# Fitting a nanobody to a peptidase S26 domain

An exposed strand offers a binder backbone groups to pair with, but pairing them means displacing water and accommodating the side chains nearby. At this site on a peptidase S26 domain-containing protein from unclassified Candidatus Saccharibacteria, those side chains mix positively charged arginines and lysines with small polar and hydrophobic groups.

Target sequence: MKIYRVTGESMEPTYSPGAILLGSGWVSSRPGRVAVLDSRACTRRTQSATGRNHIKRIRRIDQHGVWVEGDNAESSIDSRHVGYIGLEHIEAVIVKKIA

Starting nanobody (VHH): DVQLVESGGGLVQAGGSLRVSCAASGRTSSINTVGWFRQAPGKEREFVAAIDWSVGTAYYADSVKGRFTISRDSAKNTVYLQMNSLKPEDTAVYYCAAEVGGEVMLLSNENDYDYWGQGTQVTVSS

The predicted pose of the binder on its target:
């Protein structure tokens, strides 16, 4: 189990900056679940990776990979901008908000 | 760029108290999280506590919970770690670190912090 802190606005109103979340690498990825993604998952092709993890909701998983979206569309760079991401980029699935 | 400078370390008797400070300068508006880590001789650097820069929500490692309090003075761009009921095993170099940008971070993972101070020595005598 891993303890995460939300630092951005991409998952508002579900998770606001400052929220403390419990994540697991052992919970399967499924539509509707929220996942923490490694730094390369939502990087535009013309930009270097920044080393930042991402947090997004899984909307769809199919033969092309995982389609993810932030719950706050106005502040989220996600599959709507970069397309499908690989399953290997999923670090954890959020199990619960603990603070 | 963000610069972090720790201060307030020193020698203290077991059971005593000490407050260390982390002064931030530069692009401090970009900071999301400030954390304290410590490293004892011969050991790996370990997470102590973290605070959200804007809201002030704090999280503590189990080994210090109830004894240490992290706080922020927004007017001074400074984070404090108040250490009470100190034990010899709290002896370490204490580092502050800042995370800037991003959407989510693993609080205890030093690799998620972008900027680091030089550290301040805390020695607890028995």
């Amino acid at each position: 189990m891993k303890i995460y802190r939300v630092t951005g606005e991409s998952m508002e109103p579900t998770y606001s900056p400052g929220a403390i979340l419990l994540g697991s690498g052992w919970v399967s990825s499924r539509p509707g679940r929220v996942a923490v993604l490694d730094s390369r998952a939502c990087t535009r092709r013309t930009q270097s990776a920044t080393g930042r993890n991402h947090i997004k909701r899984i909307r769809r998983i199919d033969q092309h990979g995982v389609w993810v979206e932030g719950d706050n569309a106005e502040s989220s760079i996600d599959s709507r901008h970069v397309g499908y991401i690989g399953l290997e980029h999923i670090e954890a699935v959020i199990v619960k908000k603990i603070a | 760029d963000v610069q972090l400078v720790e201060s307030g370390g020193g020698l203290v008797q077991a059971g005593g108290s000490l407050r260390v400070s982390c002064a931030a300068s530069g692009r401090t508006s970009s900071i999301n999280t400030v954390g304290w880590f410590r490293q004892a001789p011969g050991k790996e650097r370990e997470f102590v506590a973290a605070i959200d820069w804007s809201v002030g929500t704090a999280y503590y490692a189990d080994s210090v919970k109830g004894r240490f309090t992290i706080s922020r003075d927004s007017a001074k761009n400074t984070v404090y770690l108040q250490m009470n009921s100190l034990k010899p095993e709290d002896t370490a170099v204490y580092y502050c670190a800042a995370e800037v940008g991003g959407e989510v971070m693993l609080l205890s993972n030093e690799n998620d912090y972008d900027y680091w101070g030089q550290g301040t020595q805390v020695t607890v005598s028995s």

All structures and mutation effects here come from computational assessment of the interface, not from experiment. Numbering is sequential along each chain and follows no antibody scheme.

In the starting model, the binder's CDR3 loop pairs its backbone with target Ile3, Arg5, Thr7 and Gly8, while CDR1 and CDR2 meet the side chain of target Arg5. Each step mutates the running best, initially this nanobody, and is compared with it.

## Step 1: Asp114Tyr

Asp114Tyr gives a poorer predicted binder. The CDR3 aspartate forms a salt bridge with target Arg52, which neutral tyrosine cannot do. That loss may matter in this background, although the variant's pose is uncertain.

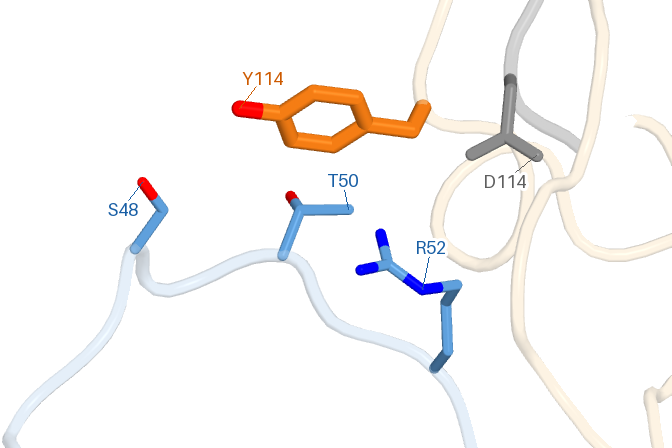
Asp114Tyr near target Ser48, Thr50 and Arg52, with the old side chain gray, the new one orange and target residues blue. In every panel, a dashed line is a polar contact in that particular model; the text goes by what most predictions agree on, which may be fewer bonds.

## Step 2: Met105Tyr

Met105Tyr ranks lower. This CDR3 methionine pairs backbones with target Arg5 and rests against target Thr7. Tyrosine cannot be placed reliably, but a rigid ring may fit less readily than a flexible chain.

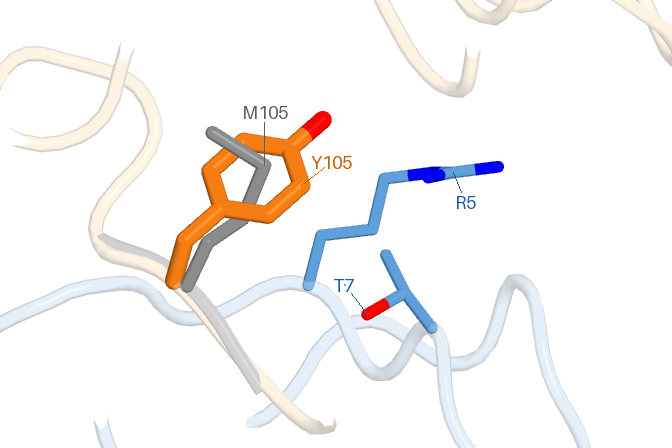
Met105Tyr beside target Arg5 and Thr7.

## Step 3: Val100Glu and Glu103Tyr

Computed binding goes down with Val100Glu and Glu103Tyr, both in CDR3. Val100 has a backbone hydrogen bond with target Arg52. Glu103 hydrogen-bonds with target Thr7, Gly8, Ser10, His54 and Ile55 and forms a salt bridge with target Lys56. Disturbing that network is a plausible cause, but the new contacts are unknown and neither mutation is isolated.

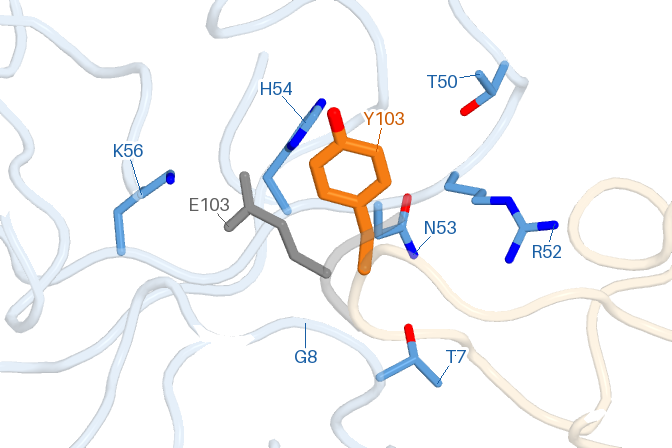
Glu103Tyr among target Thr7, Gly8, His54 and Lys56.

## Step 4: Asn32Tyr and Leu107Phe

The calculation disfavors Asn32Tyr with Leu107Phe. Asn32 in CDR1 lies against target Thr7, while Leu107 in CDR3 pairs backbones with target Ile3 and touches target Arg5. Either ring might crowd the strand, though no dependable model shows this.

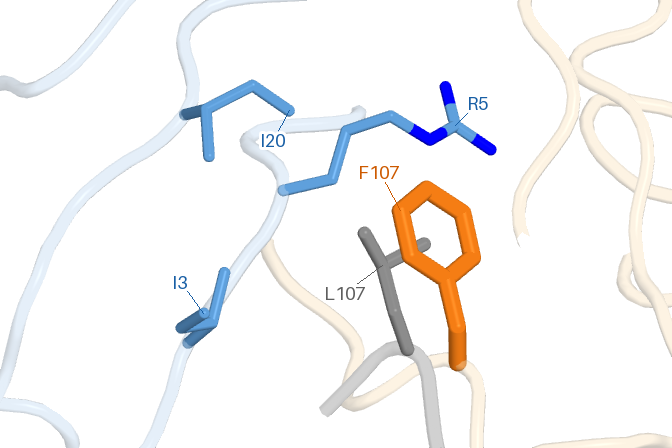
Leu107Phe near target Ile3, Arg5 and Ile20.

## Step 5: Thr33Val and Val100Thr

Thr33Val with Val100Thr comes out ahead in the prediction and becomes the running best. In CDR1, position 33 trades a hydrogen bond to target Arg5 for packing against it. Position 100 loses its backbone hydrogen bond with target Arg52, and binder Asp52 and Leu107 stop packing against target Arg5.

Threonine and valine are similar in shape, so these swaps mainly relocate a hydroxyl. Valine may suit the hydrocarbon stem of arginine, but the contacts do not clearly explain the gain or assign it to either mutation.

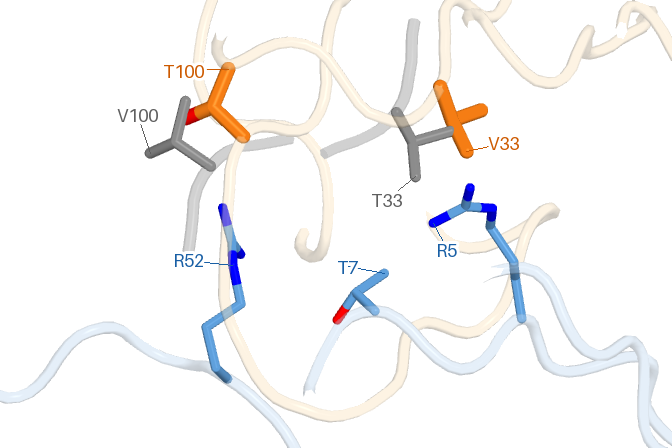
Thr33Val and Val100Thr with target Arg5, Thr7 and Arg52.

## Step 6: Gly102Ile and Met105Phe

Gly102Ile with Met105Phe ranks far lower. Gly102 in CDR3 makes backbone hydrogen bonds with target Thr7 and Gly8, and Met105 also touches that threonine. The new arrangement is unresolved, but added bulk at either position could obstruct this close approach.

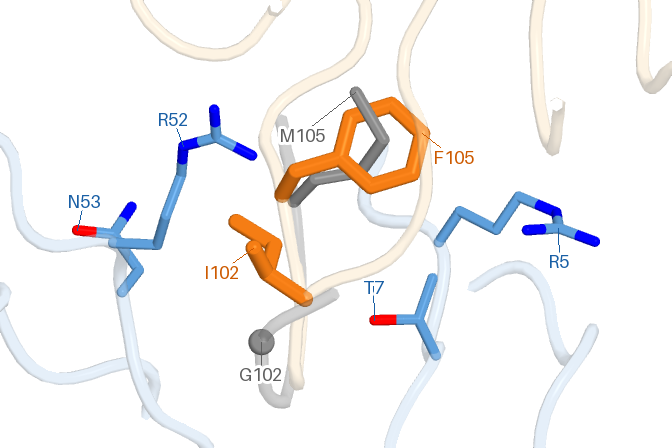
Gly102Ile and Met105Phe near target Arg5, Thr7, Arg52 and Asn53.

## Step 7: Glu103Ile and Tyr113Glu

Glu103Ile and Tyr113Glu yield a much poorer predicted binder, with no trustworthy pose. Tyr113 in CDR3 has no consistent target contact, so suspicion falls on isoleucine's inability to replace the polar bonds of Glu103. An indirect effect from position 113 remains possible.

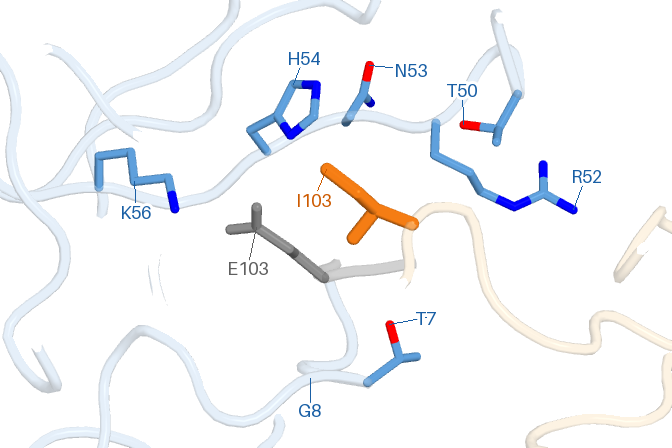
Glu103Ile, overlaid on the earlier design's pose, near target Thr7, His54 and Lys56.

## Step 8: Gly102Tyr

Computed binding drops sharply with Gly102Tyr. The variant's contacts are uncertain, but a change here alone is enough to hurt. Glycine's small size and backbone freedom probably help the loop reach target Thr7 and Gly8.

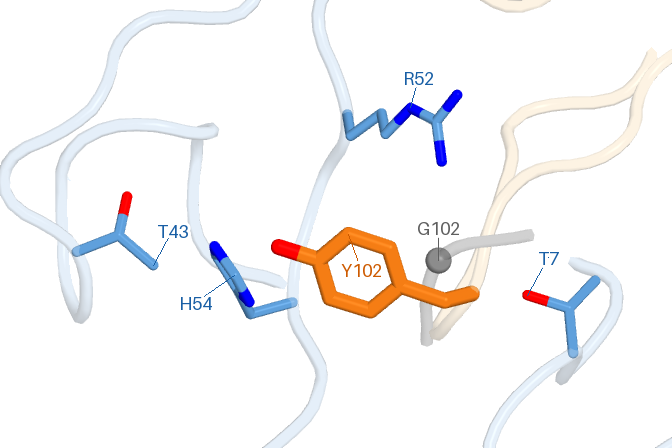
Gly102Tyr with target Thr7, Thr43, Arg52 and His54.

## Step 9: Gly101Gln

Gly101Gln comes out behind in the prediction. In the running best, this neighboring glycine has a backbone hydrogen bond with target Thr7. Glutamine may alter the turn that permits it, although its placement is unclear.

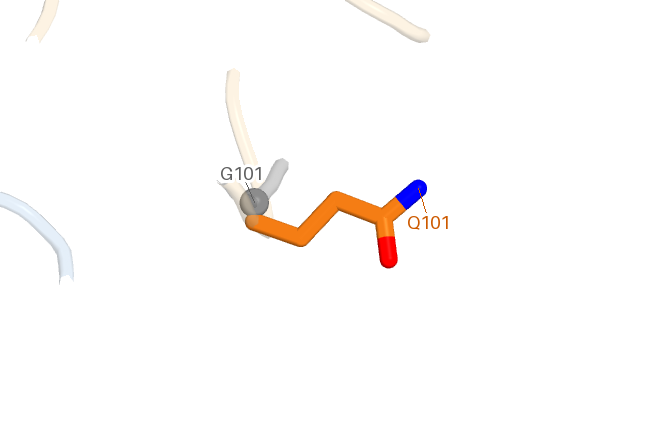
Gly101Gln, with no target residue close enough to be drawn.

## Step 10: Ser54Thr and Met105Trp

The calculation strongly disfavors Ser54Thr with Met105Trp. Ser54 in CDR2 only grazes target Arg5, whereas Met105 lies directly along the strand. Tryptophan may be too bulky there, but a double mutant without a settled pose cannot establish that.

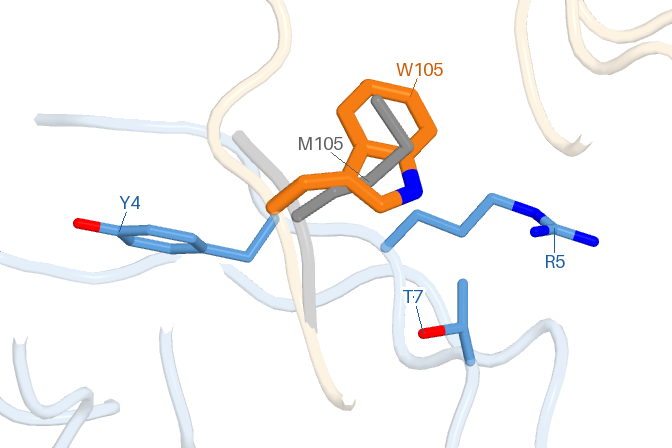
Met105Trp beside target Tyr4, Arg5 and Thr7.

## Step 11: Glu99Ala and Met105His

Glu99Ala with Met105His falls far behind in the prediction. Alanine removes a CDR3 carboxylate that pairs with target Arg52, and histidine puts another ring at position 105. Either could be costly, and the resulting geometry is uncertain.

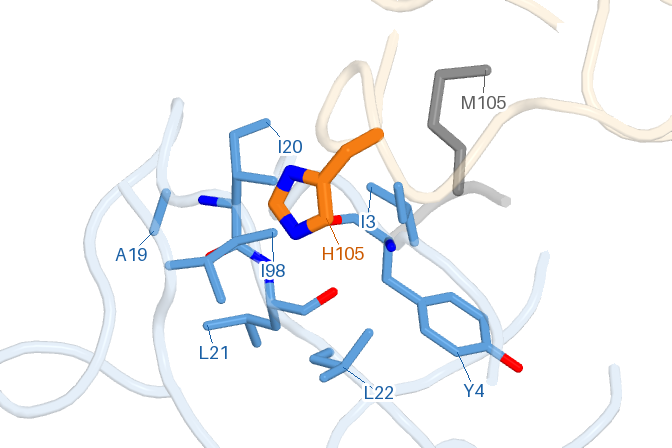
Met105His, overlaid on the earlier design's pose, with target Ile3, Tyr4, Ile20 and Leu22.

## Step 12: Gly101Asp

Gly101Asp ranks lower. Position 101 exchanges its backbone hydrogen bond with target Thr7 for one with target Arg52, and binder Thr100 gains a hydrogen bond to that arginine. These new bonds apparently fail to make up for losing glycine's flexibility or its original contact.

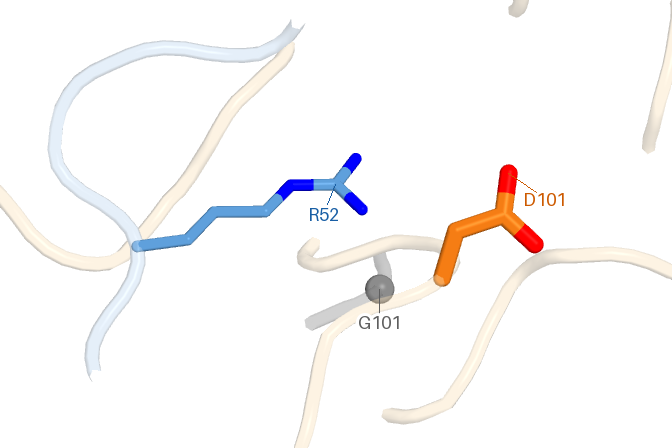
Gly101Asp beside target Arg52.

## Step 13: Asp52Ser

Asp52Ser makes a far poorer predicted binder. This CDR2 aspartate forms a salt bridge with target Arg5, and serine is shorter and uncharged. Although the variant cannot be positioned with confidence, the single mutation suggests that the charge pair matters.

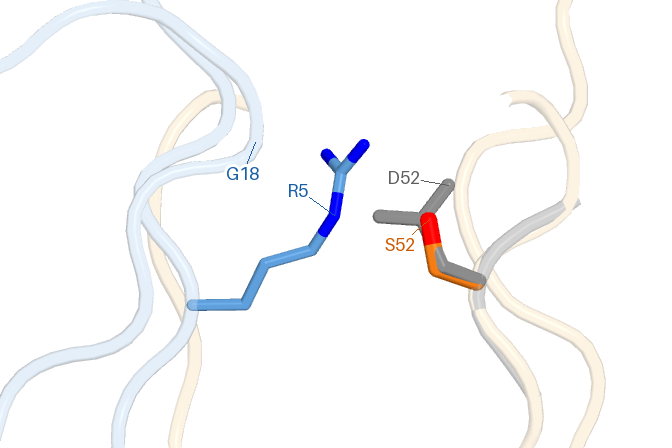
Asp52Ser, overlaid on the earlier design's pose, near target Arg5 and Gly18.

## Step 14: Glu103Pro and Asn111Met

Computed binding falls steeply with Glu103Pro and Asn111Met. Asn111 in CDR3 has no persistent target partner. Proline removes both the carboxylate and the backbone NH at position 103, making it the likelier cause, though no reliable structure confirms this.

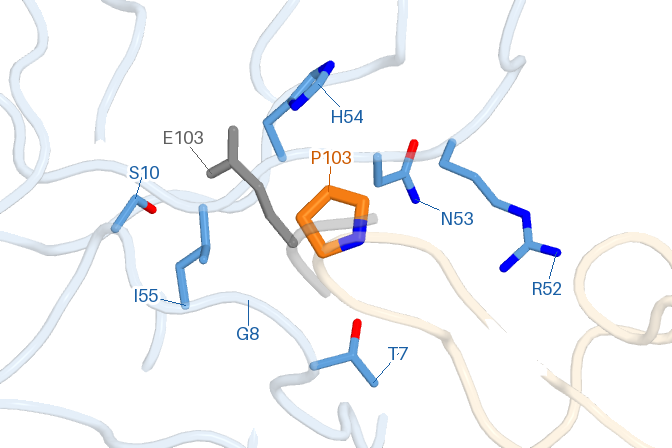
Glu103Pro among target Thr7, Gly8, Ser10, His54 and Ile55.

## Step 15: Leu106Glu

Leu106Glu ranks far higher and is carried forward. Like leucine, the new CDR3 glutamate lies against target Lys2 and Tyr4, and binder Met105 now also packs against target Arg5.

Glutamate's methylene groups can preserve packing while its charged tip may suit the nearby lysine and surrounding water. No salt bridge appears at this position in the model, so the electrostatic explanation remains an inference.

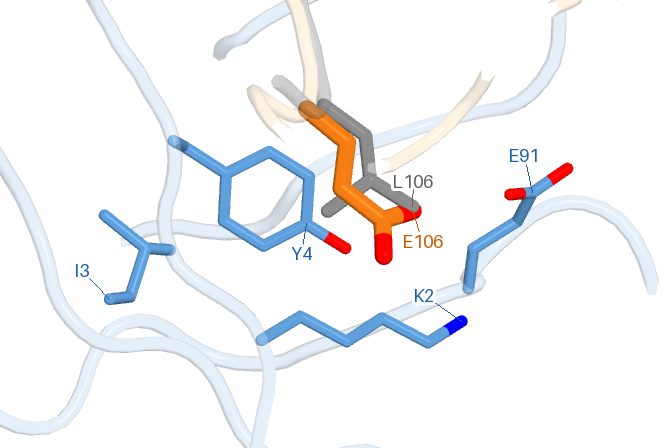
Leu106Glu with target Lys2, Ile3, Tyr4 and Glu91.

## Step 16: Glu99Asp and Asp114Tyr

The calculation favors Glu99Asp with Asp114Tyr, and both join the running best. Both positions give up salt bridges with target Arg52. The shorter Asp99 only brushes the target, while Tyr114 lies against target Gly51 and Arg52 and hydrogen-bonds to that glycine's backbone. Binder Asp112 swaps a backbone hydrogen bond with target Arg52 for a hydrogen bond to target Asn53.

Packing may compensate for the lost charge pairs. Yet Asp114Tyr alone ranks lower in step 1, so its value may depend on Asp99 or on the mutations adopted since.

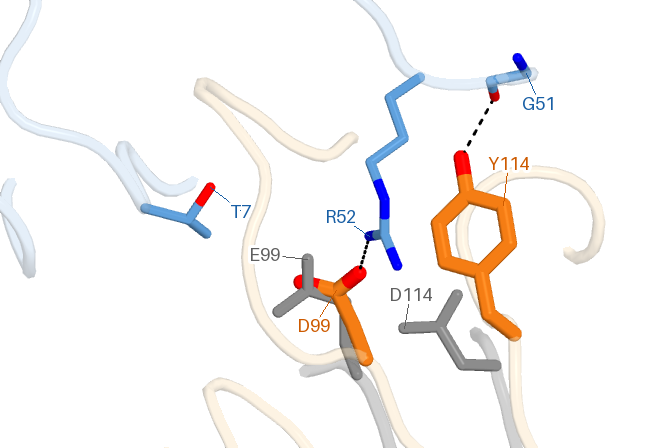
Glu99Asp and Asp114Tyr near target Thr7, Gly51 and Arg52.

## Step 17: Glu103Asp and Tyr114Asp

Glu103Asp with Tyr114Asp comes out far behind in the prediction. Asp103 keeps most of glutamate's network but loses the hydrogen bond to target His54. Asp114 regains its salt bridge at the expense of tyrosine's contacts, and binder Thr100 loses a backbone hydrogen bond with target Arg52. Shorter reach at 103 and lost packing at 114 could both contribute.

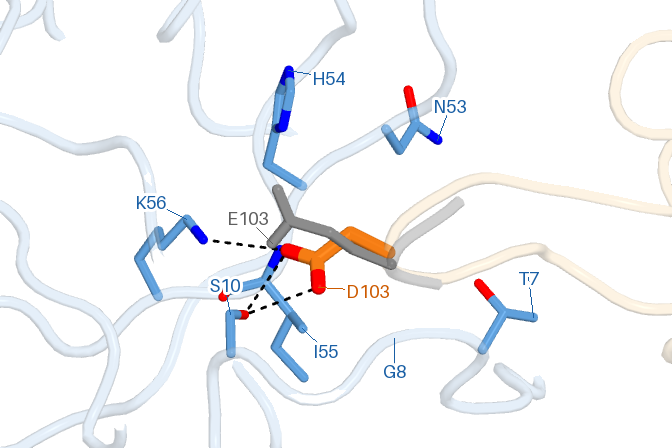
Glu103Asp among target Ser10, His54, Ile55 and Lys56.

## Step 18: Gly101Ser

Gly101Ser is strongly disfavored by the calculation. The backbone hydrogen bond with target Thr7 fades to a glancing contact. Binder Thr100 also loses its backbone bond with target Arg52, and binder Met105 its packing against target Arg5. Even a small side chain here seems to shift the loop.

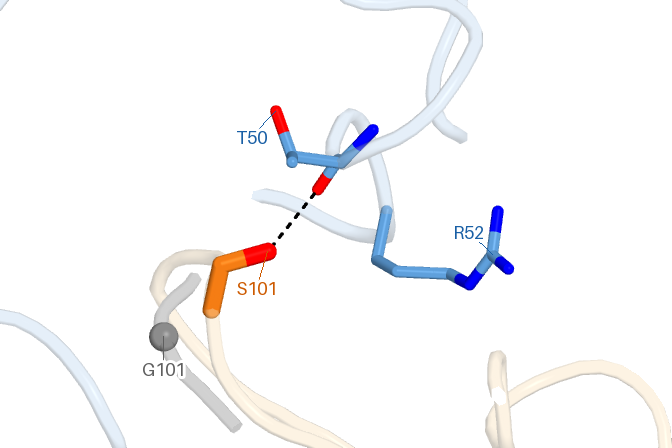
Gly101Ser near target Thr50 and Arg52.

## Step 19: Glu103Ser and Met105Asp

Glu103Ser with Met105Asp ranks much lower. Serine cannot form the salt bridge with target Lys56, and aspartate lacks methionine's long nonpolar surface for target Arg5. Both explanations are tentative because the variant's pose is unresolved.

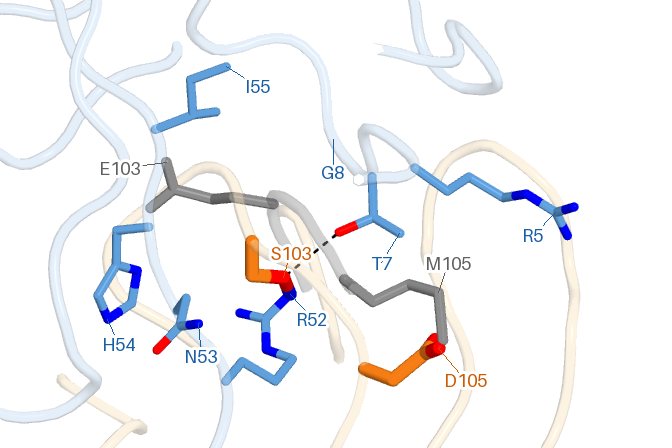
Glu103Ser and Met105Asp with target Arg5, Thr7, His54 and Ile55.

## What this target wants from a binder

The overall best design, from step 16, carries Thr33Val, Glu99Asp, Val100Thr, Leu106Glu and Asp114Tyr. It is a far better predicted binder than the start, and its interface is modelled with confidence.

Final sequence: DVQLVESGGGLVQAGGSLRVSCAASGRTSSINVVGWFRQAPGKEREFVAAIDWSVGTAYYADSVKGRFTISRDSAKNTVYLQMNSLKPEDTAVYYCAADTGGEVMELSNENDYYYWGQGTQVTVSS

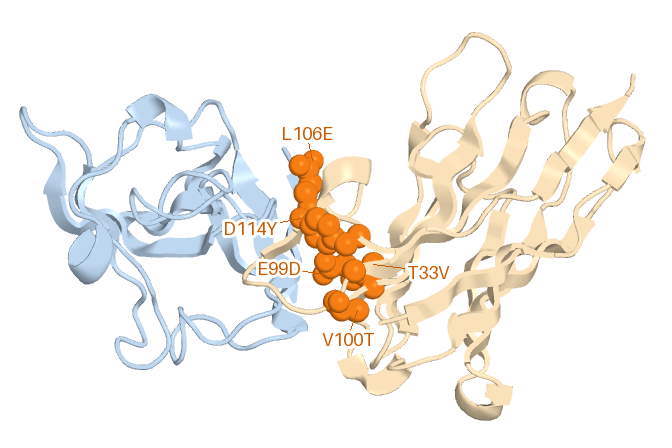
The final complex, with the target pale blue, the binder pale orange and side chains that differ from the start as orange spheres.

The predictions favor a CDR3 that follows the target's backbone closely, with glycines at 101 and 102, glutamate at 103 reaching target Ser10, His54 and Lys56, and flexible methionine at 105. Binder Val104, never varied, and Leu107 add nonpolar packing and backbone bonds.

Around this core, the calculation prefers acidic side chains at binder position 52, facing target Arg5, and position 106, beside target Lys2. It also favors binder Val33 with Thr100, and Asp99 with Tyr114, each supported only as a pair. Both pairs suggest that the target's arginines can serve as packing surfaces as well as polar partners.

The predictions argue against adding side chains at binder positions 101 or 102 and against removing the charge at 52. They also discourage rings at 105 and replacements for Glu103, although most changes at 105 and all those at 103 come with a second mutation.